Mutating a minibinder against a Sunxiuqinia cupin

The target was a cupin domain-containing protein from Sunxiuqinia.

Target sequence: MKKLFLVIAIAIFLSGCTKAQEIAKVEKTVIVQGTKTWDGTILPLYPQGQPEVTLVKFTIPPHTKLEWHKHTVINVGYMLKGSLSVISEHGDELILNEGDPIIELVNTSHYGENKTDAPVEIMVFYAGVKNEPFTILNED

Starting binder sequence: QRTLSAKEVLEILSKYKNETGNDLAKKGIKYLVEELKKQGFSDETIKKSVKLARRYASQIFPII

Backbone model:
Amino acid sequence: MKKLFLVIAIAIFLSGCTKAQEIAKVEKTVIVQGTKTWDGTILPLYPQGQPEVTLVKFTIPPHTKLEWHKHTVINVGYMLKGSLSVISEHGDELILNEGDPIIELVNTSHYGENKTDAPVEIMVFYAGVKNEPFTILNED
Amino acid sequence: QRTLSAKEVLEILSKYKNETGNDLAKKGIKYLVEELKKQGFSDETIKKSVKLARRYASQIFPII
């Protein structure tokens, strides 16, 4: 009984040890890089003026449709949780899942919608200008 | 015929209390219009104030 138990423990340890011996290293993964928004439109030039960067975390409840708007500055998102639909004024739809980036539309109206039964979490970076609003609601 | 500043418009918007999550900014702008009508502002001033609200509402309401 004791000798058999020892053999099993050694086998499990050696198998687990070989999988755990991977050498840690600094790794770089490019999530997104480009000069175009997700609909293929070329990004605007960087604006003049004192930069003011903003990083926002949005939490969007299930079955929530947000309002039509446009951004006036370059903005980039990264999906943390769930699945988000982005719909443009041109009728294009992008579906973002966990781990997906987005180079968001600039000066083109769009809205986000969580069509799912789970919450959405997304981080968004805005490359703004001090004292200038960068998200403008559409007219009704 | 007084025009409101963006700060004054945002102060009114920030008083809006929401019980539901959908159409939050649209409902807030409706509240702004009703408050300005109660205070006797002209239609022209109300239209200008709504334009300011649409430009700055993301400071009060989540918009993505």

Every effect reported here rests on a predicted interface, so structures and outcomes alike were computed rather than measured.

The first mutant carried V33I, in the binder's second helix, where valine made no lasting contact with the target. It was predicted to bind neither more tightly nor more loosely than its parent, the starting design. Isoleucine likewise stayed clear of the target.

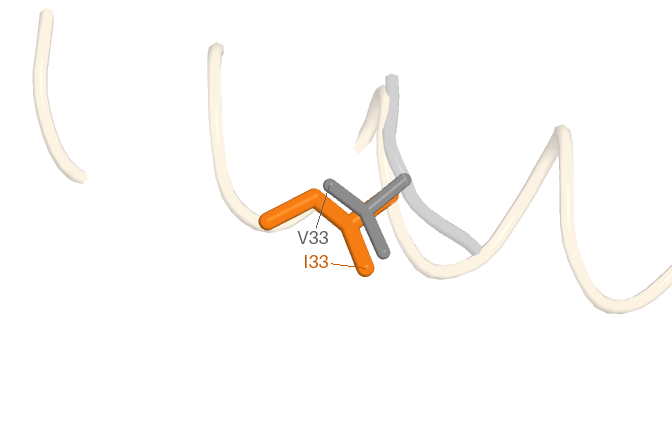
V33I, with no target residue near enough to draw; close-ups show old side chains in gray, new ones in orange and target residues in blue. These views use one predicted model apiece and draw its polar contacts as dashes; the text counts only contacts that most of the models share.

A25H changed an alanine in the same helix that lay against target L137 and hydrogen-bonded through its backbone to target E67. The mutation weakened predicted affinity. No reliable bound arrangement emerged, possibly because a ring was too bulky for the space a methyl group had filled.

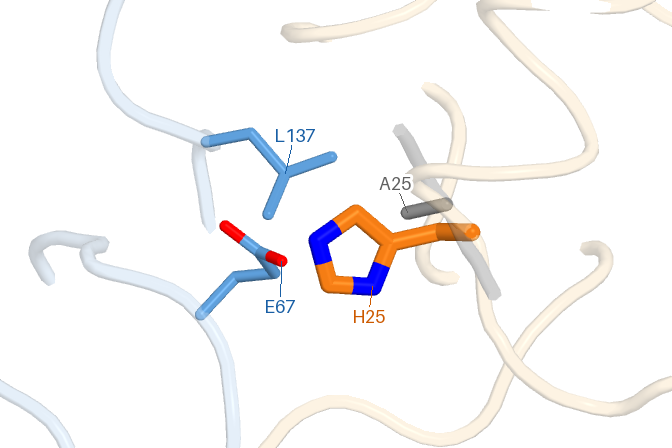
A25H with target E67 and L137.

R55Q replaced an arginine in the third helix that rested on target P133. Predicted binding was about unchanged. Glutamine only grazed target P133, T135 and I136, suggesting that the arginine's charge and packing had contributed little.

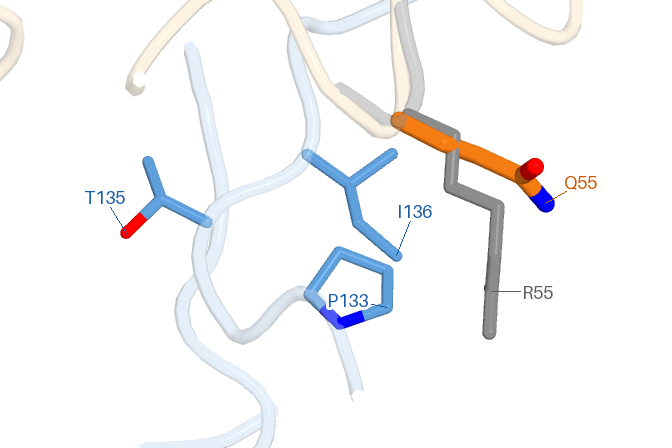
R55Q with target P133, T135 and I136.

R55I was paired with I64H, at the binder's C-terminus. I64 sat against target F58, L66 and I122, with backbone hydrogen bonds to target H69 and G112. Modelled binding moved neither up nor down. I55 still met P133, and H64 kept all but the H69 bond. Binder R54 lost its salt bridge to target D140 and shifted a hydrogen bond from the backbone of target N138 to that of L137. Both mutated sites appeared tolerant, although opposing effects could have cancelled.

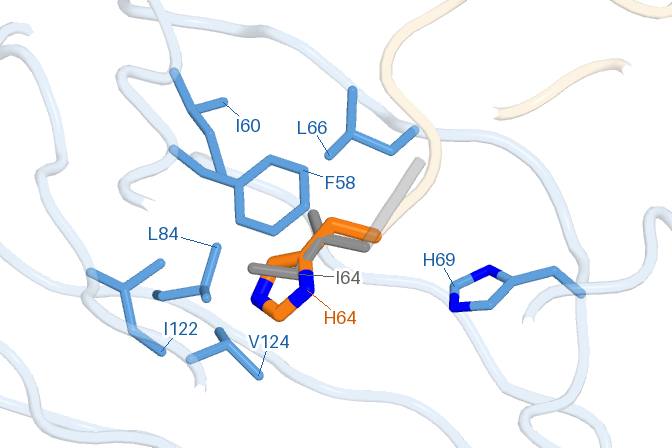
I64H with target F58, I60, L66, H69, L84, I122 and V124.

R54Y altered a third-helix residue that lay along target L137, N138 and E139, hydrogen-bonding to the backbones of the first two and forming the D140 salt bridge. The mutant was predicted to bind more strongly and became the parent. Tyrosine retained the packing and the backbone pairing with L137 but lost the other two bonds. Binder K26 took over the salt bridge and met L137, while binder S58 bonded to the backbone of target T135. The flat ring may have suited this stretch while leaving D140 to another partner.

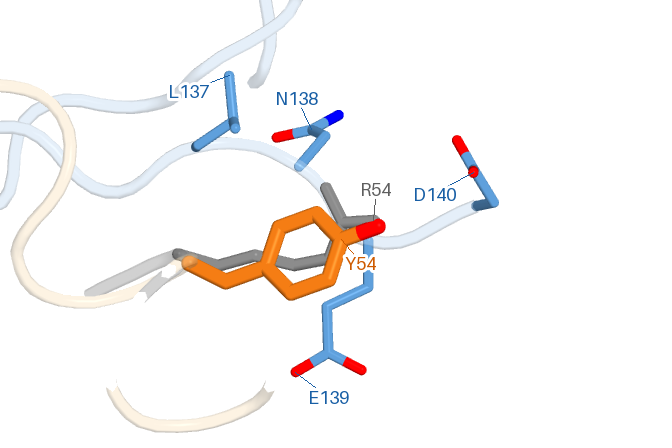
R54Y with target L137, N138, E139 and D140.

L24S changed a loop leucine that only brushed target E67. The model left affinity about level with the parent's, and the mutation was not kept. Serine hydrogen-bonded to E67, and binder D23 no longer lay near that like charge, but binder N22 lost its bond to the backbone of target K65. These changes may have balanced.

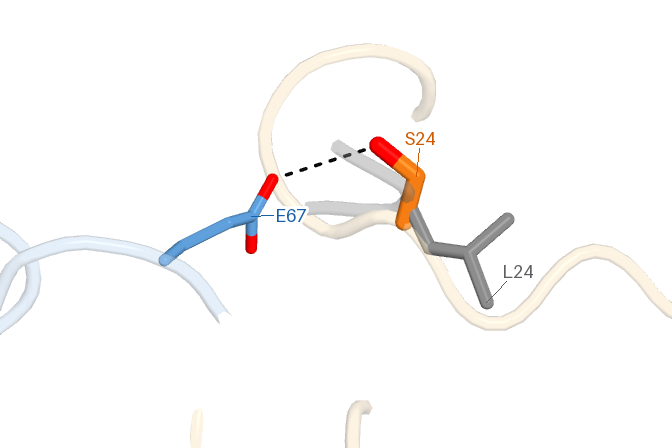
L24S with target E67.

N22Y and P62K came together in the binder's loops, where N22 made the K65 bond and P62 rested on target F58. Predicted affinity fell sharply. The complex could not be modelled with confidence. Losing either the asparagine's bond or the proline's rigidity might have been responsible.

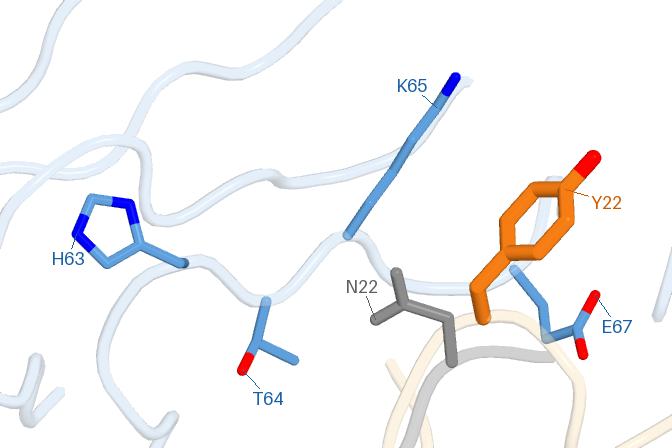
N22Y with target H63, T64, K65 and E67.

I63L altered a tail residue nestled against target H69, T135 and L137. The computed verdict was improved binding, and this mutant became the parent. Leucine kept those neighbors and also reached target E67, while binder I64 gained contact with target V124. Moving the side chain's branch point outward probably seated the tail better.

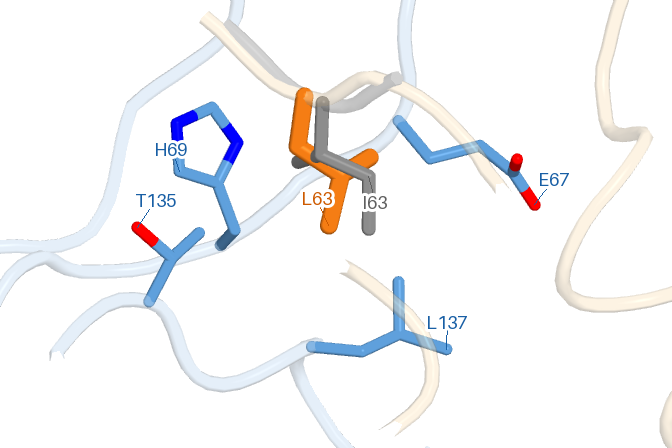
I63L with target E67, H69, T135 and L137.

A25G removed the methyl group that touched target L137, beside the backbone bond to E67. Modelled binding dropped far below the parent's. No dependable placement was found. In this sequence, losing that packing and adding glycine's flexibility may have unsettled the start of the helix.

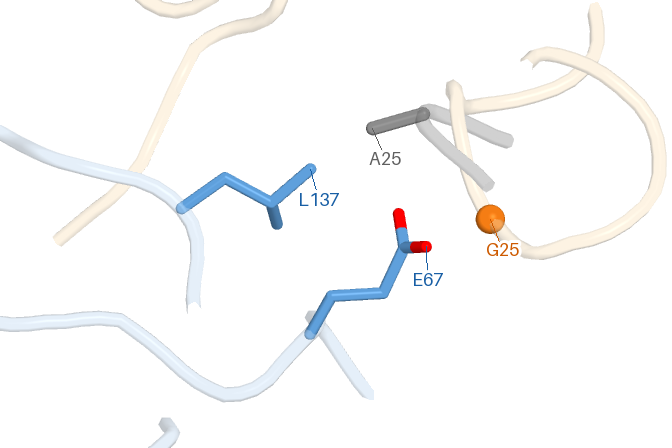
A25G laid onto the parent's pose, with target E67 and L137.

Another mutant combined N22Q, A57Q, P62D and L63M. N22 bonded to target K65, A57 grazed target L137, P62 met target F58, and L63 held the contacts just described. The mutant was predicted to bind much less strongly. It had no trustworthy bound structure, and no single mutation could be blamed, although positions 22 and 62 had also changed together in an earlier large decline.

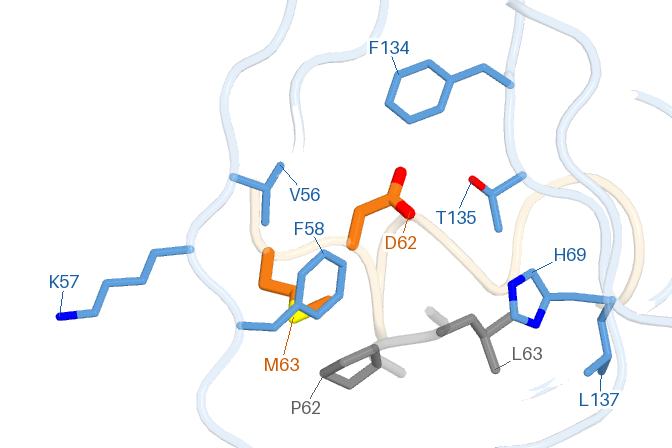
L63M and P62D laid onto the parent's pose, with target V56, K57, F58, H69, F134, T135 and L137.

L24S was next combined with Y31F. In this parent, the backbone of L24 bonded to target E67, while Y31, in the second helix, had no persistent target contact. The pair was predicted to make a tighter binder, and both were carried forward. S24 hydrogen-bonded to E67, binder K26 packed against it, and the like-charge approach of binder D23 disappeared. F31 remained off the interface. Because L24S alone had been neutral in a different parent, the gain could not be assigned to either mutation.

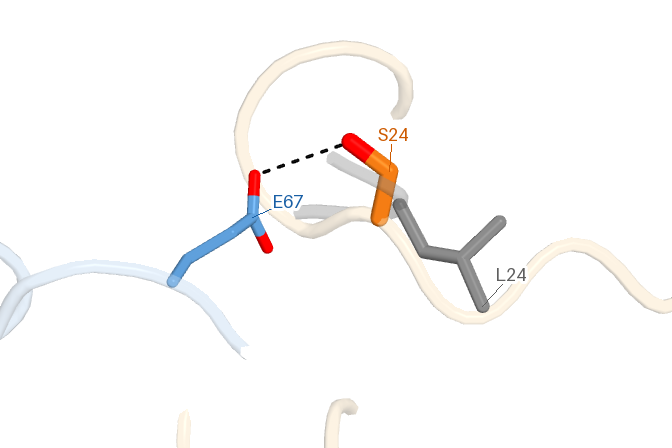
L24S with target E67.

K7E, A25G, K26H and I64V were introduced together. K7, in the first helix, had no stable target contact, and A25 touched target E67 and L137. K26 met both of those, bonded to the backbone of target N138 and paired with D140. I64 lay against target F58, L66, I122 and V124. The set improved predicted affinity and became the parent. H26 kept the backbone bond to E67 and the N138 bond, hydrogen-bonded to D140, and spread across E67, L137, E139 and D140. Binder A57 settled against L137, while E7 stayed away from the target. G25 gave up L137, and V64 gave up I122 and V124. The histidine's broad contact may have compensated for glycine, so costly on its own, but no mutant isolated that effect.

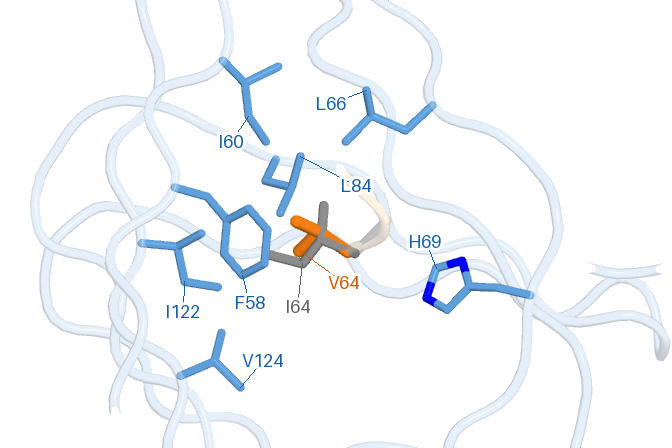
I64V with target F58, I60, L66, H69, L84, I122 and V124.

Y54W enlarged the ring lying along target L137, N138 and E139. Binding was computed to be weaker than the parent's. Tryptophan made the same contacts, but binder A57 lost touch with L137, so the extra bulk may have nudged the helix away.

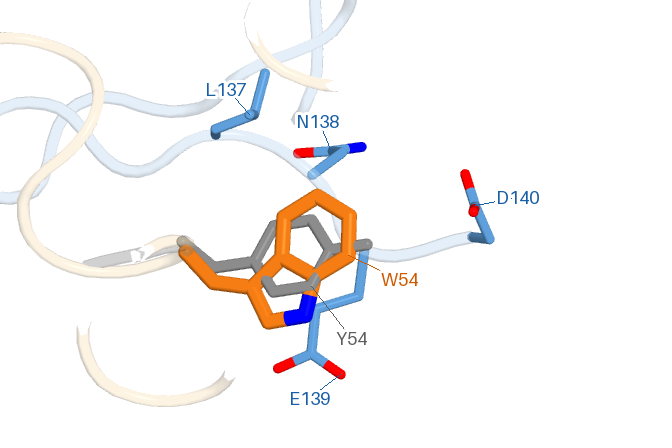
Y54W with target L137, N138, E139 and D140.

A57E replaced that third-helix alanine resting on target L137. Modelled binding moved downward. Glutamate still reached L137, so the contacts did not explain the loss, though a charge beside a leucine may have been costly to shield from water.

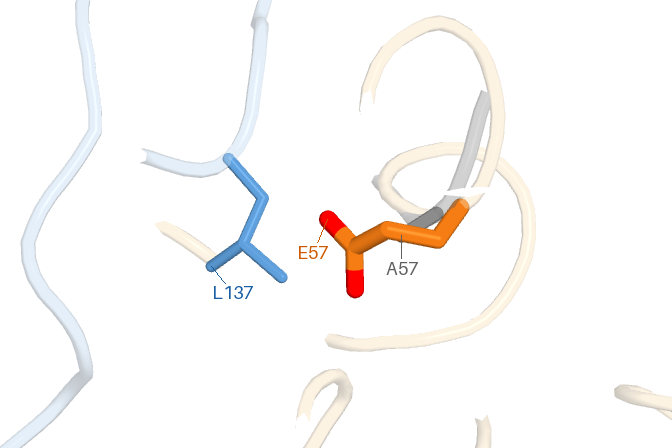
A57E with target L137.

H26F was paired with R55M. H26 hydrogen-bonded to target E67, N138 and D140, and R55 leaned on target P133. The mutant was predicted to bind far less strongly. F26 kept the backbone bond to E67 and much of the packing but lost the other two bonds, while M55 touched P133 and target I136. Since position 55 had tolerated other mutations, the likelier cause was a nonpolar ring among acidic residues, although this was not tested alone.

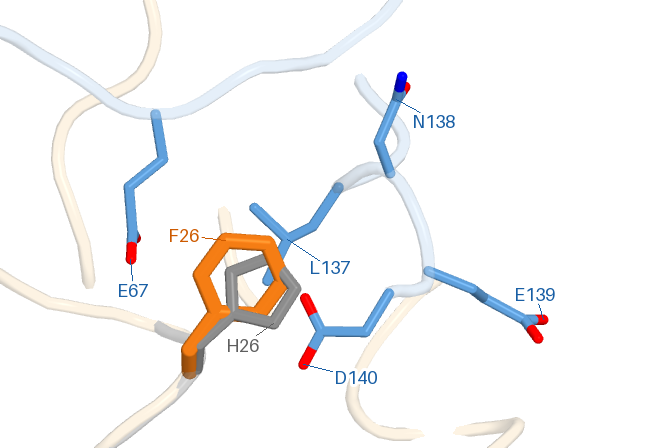
H26F with target E67, L137, N138, E139 and D140.

L63M and V64I altered the tail, where L63 met target E67, H69, T135 and L137, and V64 met target F58 and L66. The pair was predicted to neither tighten nor loosen binding and was not kept. M63 lost E67, whereas I64 regained target I122, V124 and the H69 bond, and binder P62 reached L66. The loss and gains may have offset each other.

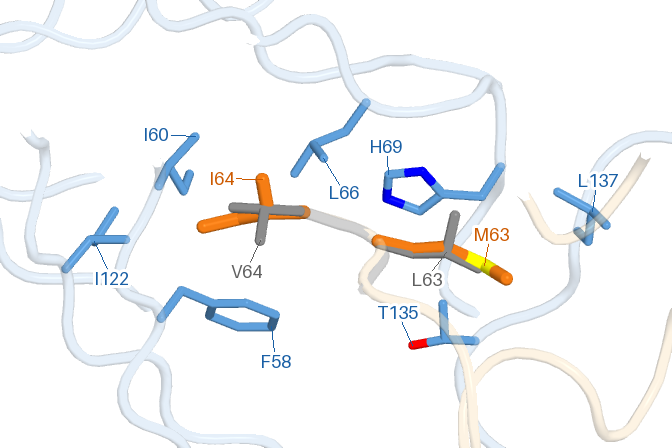
V64I and L63M with target F58, I60, L66, H69, I122, T135 and L137.

The best design therefore carried K7E, L24S, A25G, K26H, Y31F, R54Y, I63L and I64V. Its interface was confidently modelled, and its predicted binding far exceeded that of the start.

Final binder sequence: QRTLSAEEVLEILSKYKNETGNDSGHKGIKFLVEELKKQGFSDETIKKSVKLAYRYASQIFPLV

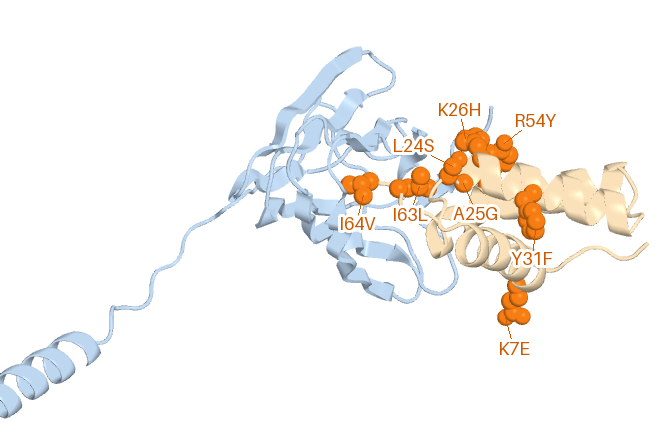
The final complex, with the target in pale blue, the binder in pale orange and side chains that differ from the start as orange spheres.

The predictions favored a binder that held three parts of this target. Around target E67 and D140, they favored backbone hydrogen bonds from binder positions 25 and 26, with serine accepted at 24 and a hydrogen-bonding side chain such as histidine at 26. Position 25 needed to stay small, and glycine worked only alongside other mutations. Along target T135 to E139, they favored tyrosine at binder 54 over arginine or tryptophan, and alanine at 57 over glutamate, while 55 was permissive. In the tail, they favored leucine at 63 against target H69, T135 and L137, with valine or isoleucine at 64 against target F58 and L66 and a backbone bond to G112. They counseled against bulk at 25 and, less certainly, against phenylalanine at 26 or replacing binder N22 and P62 together.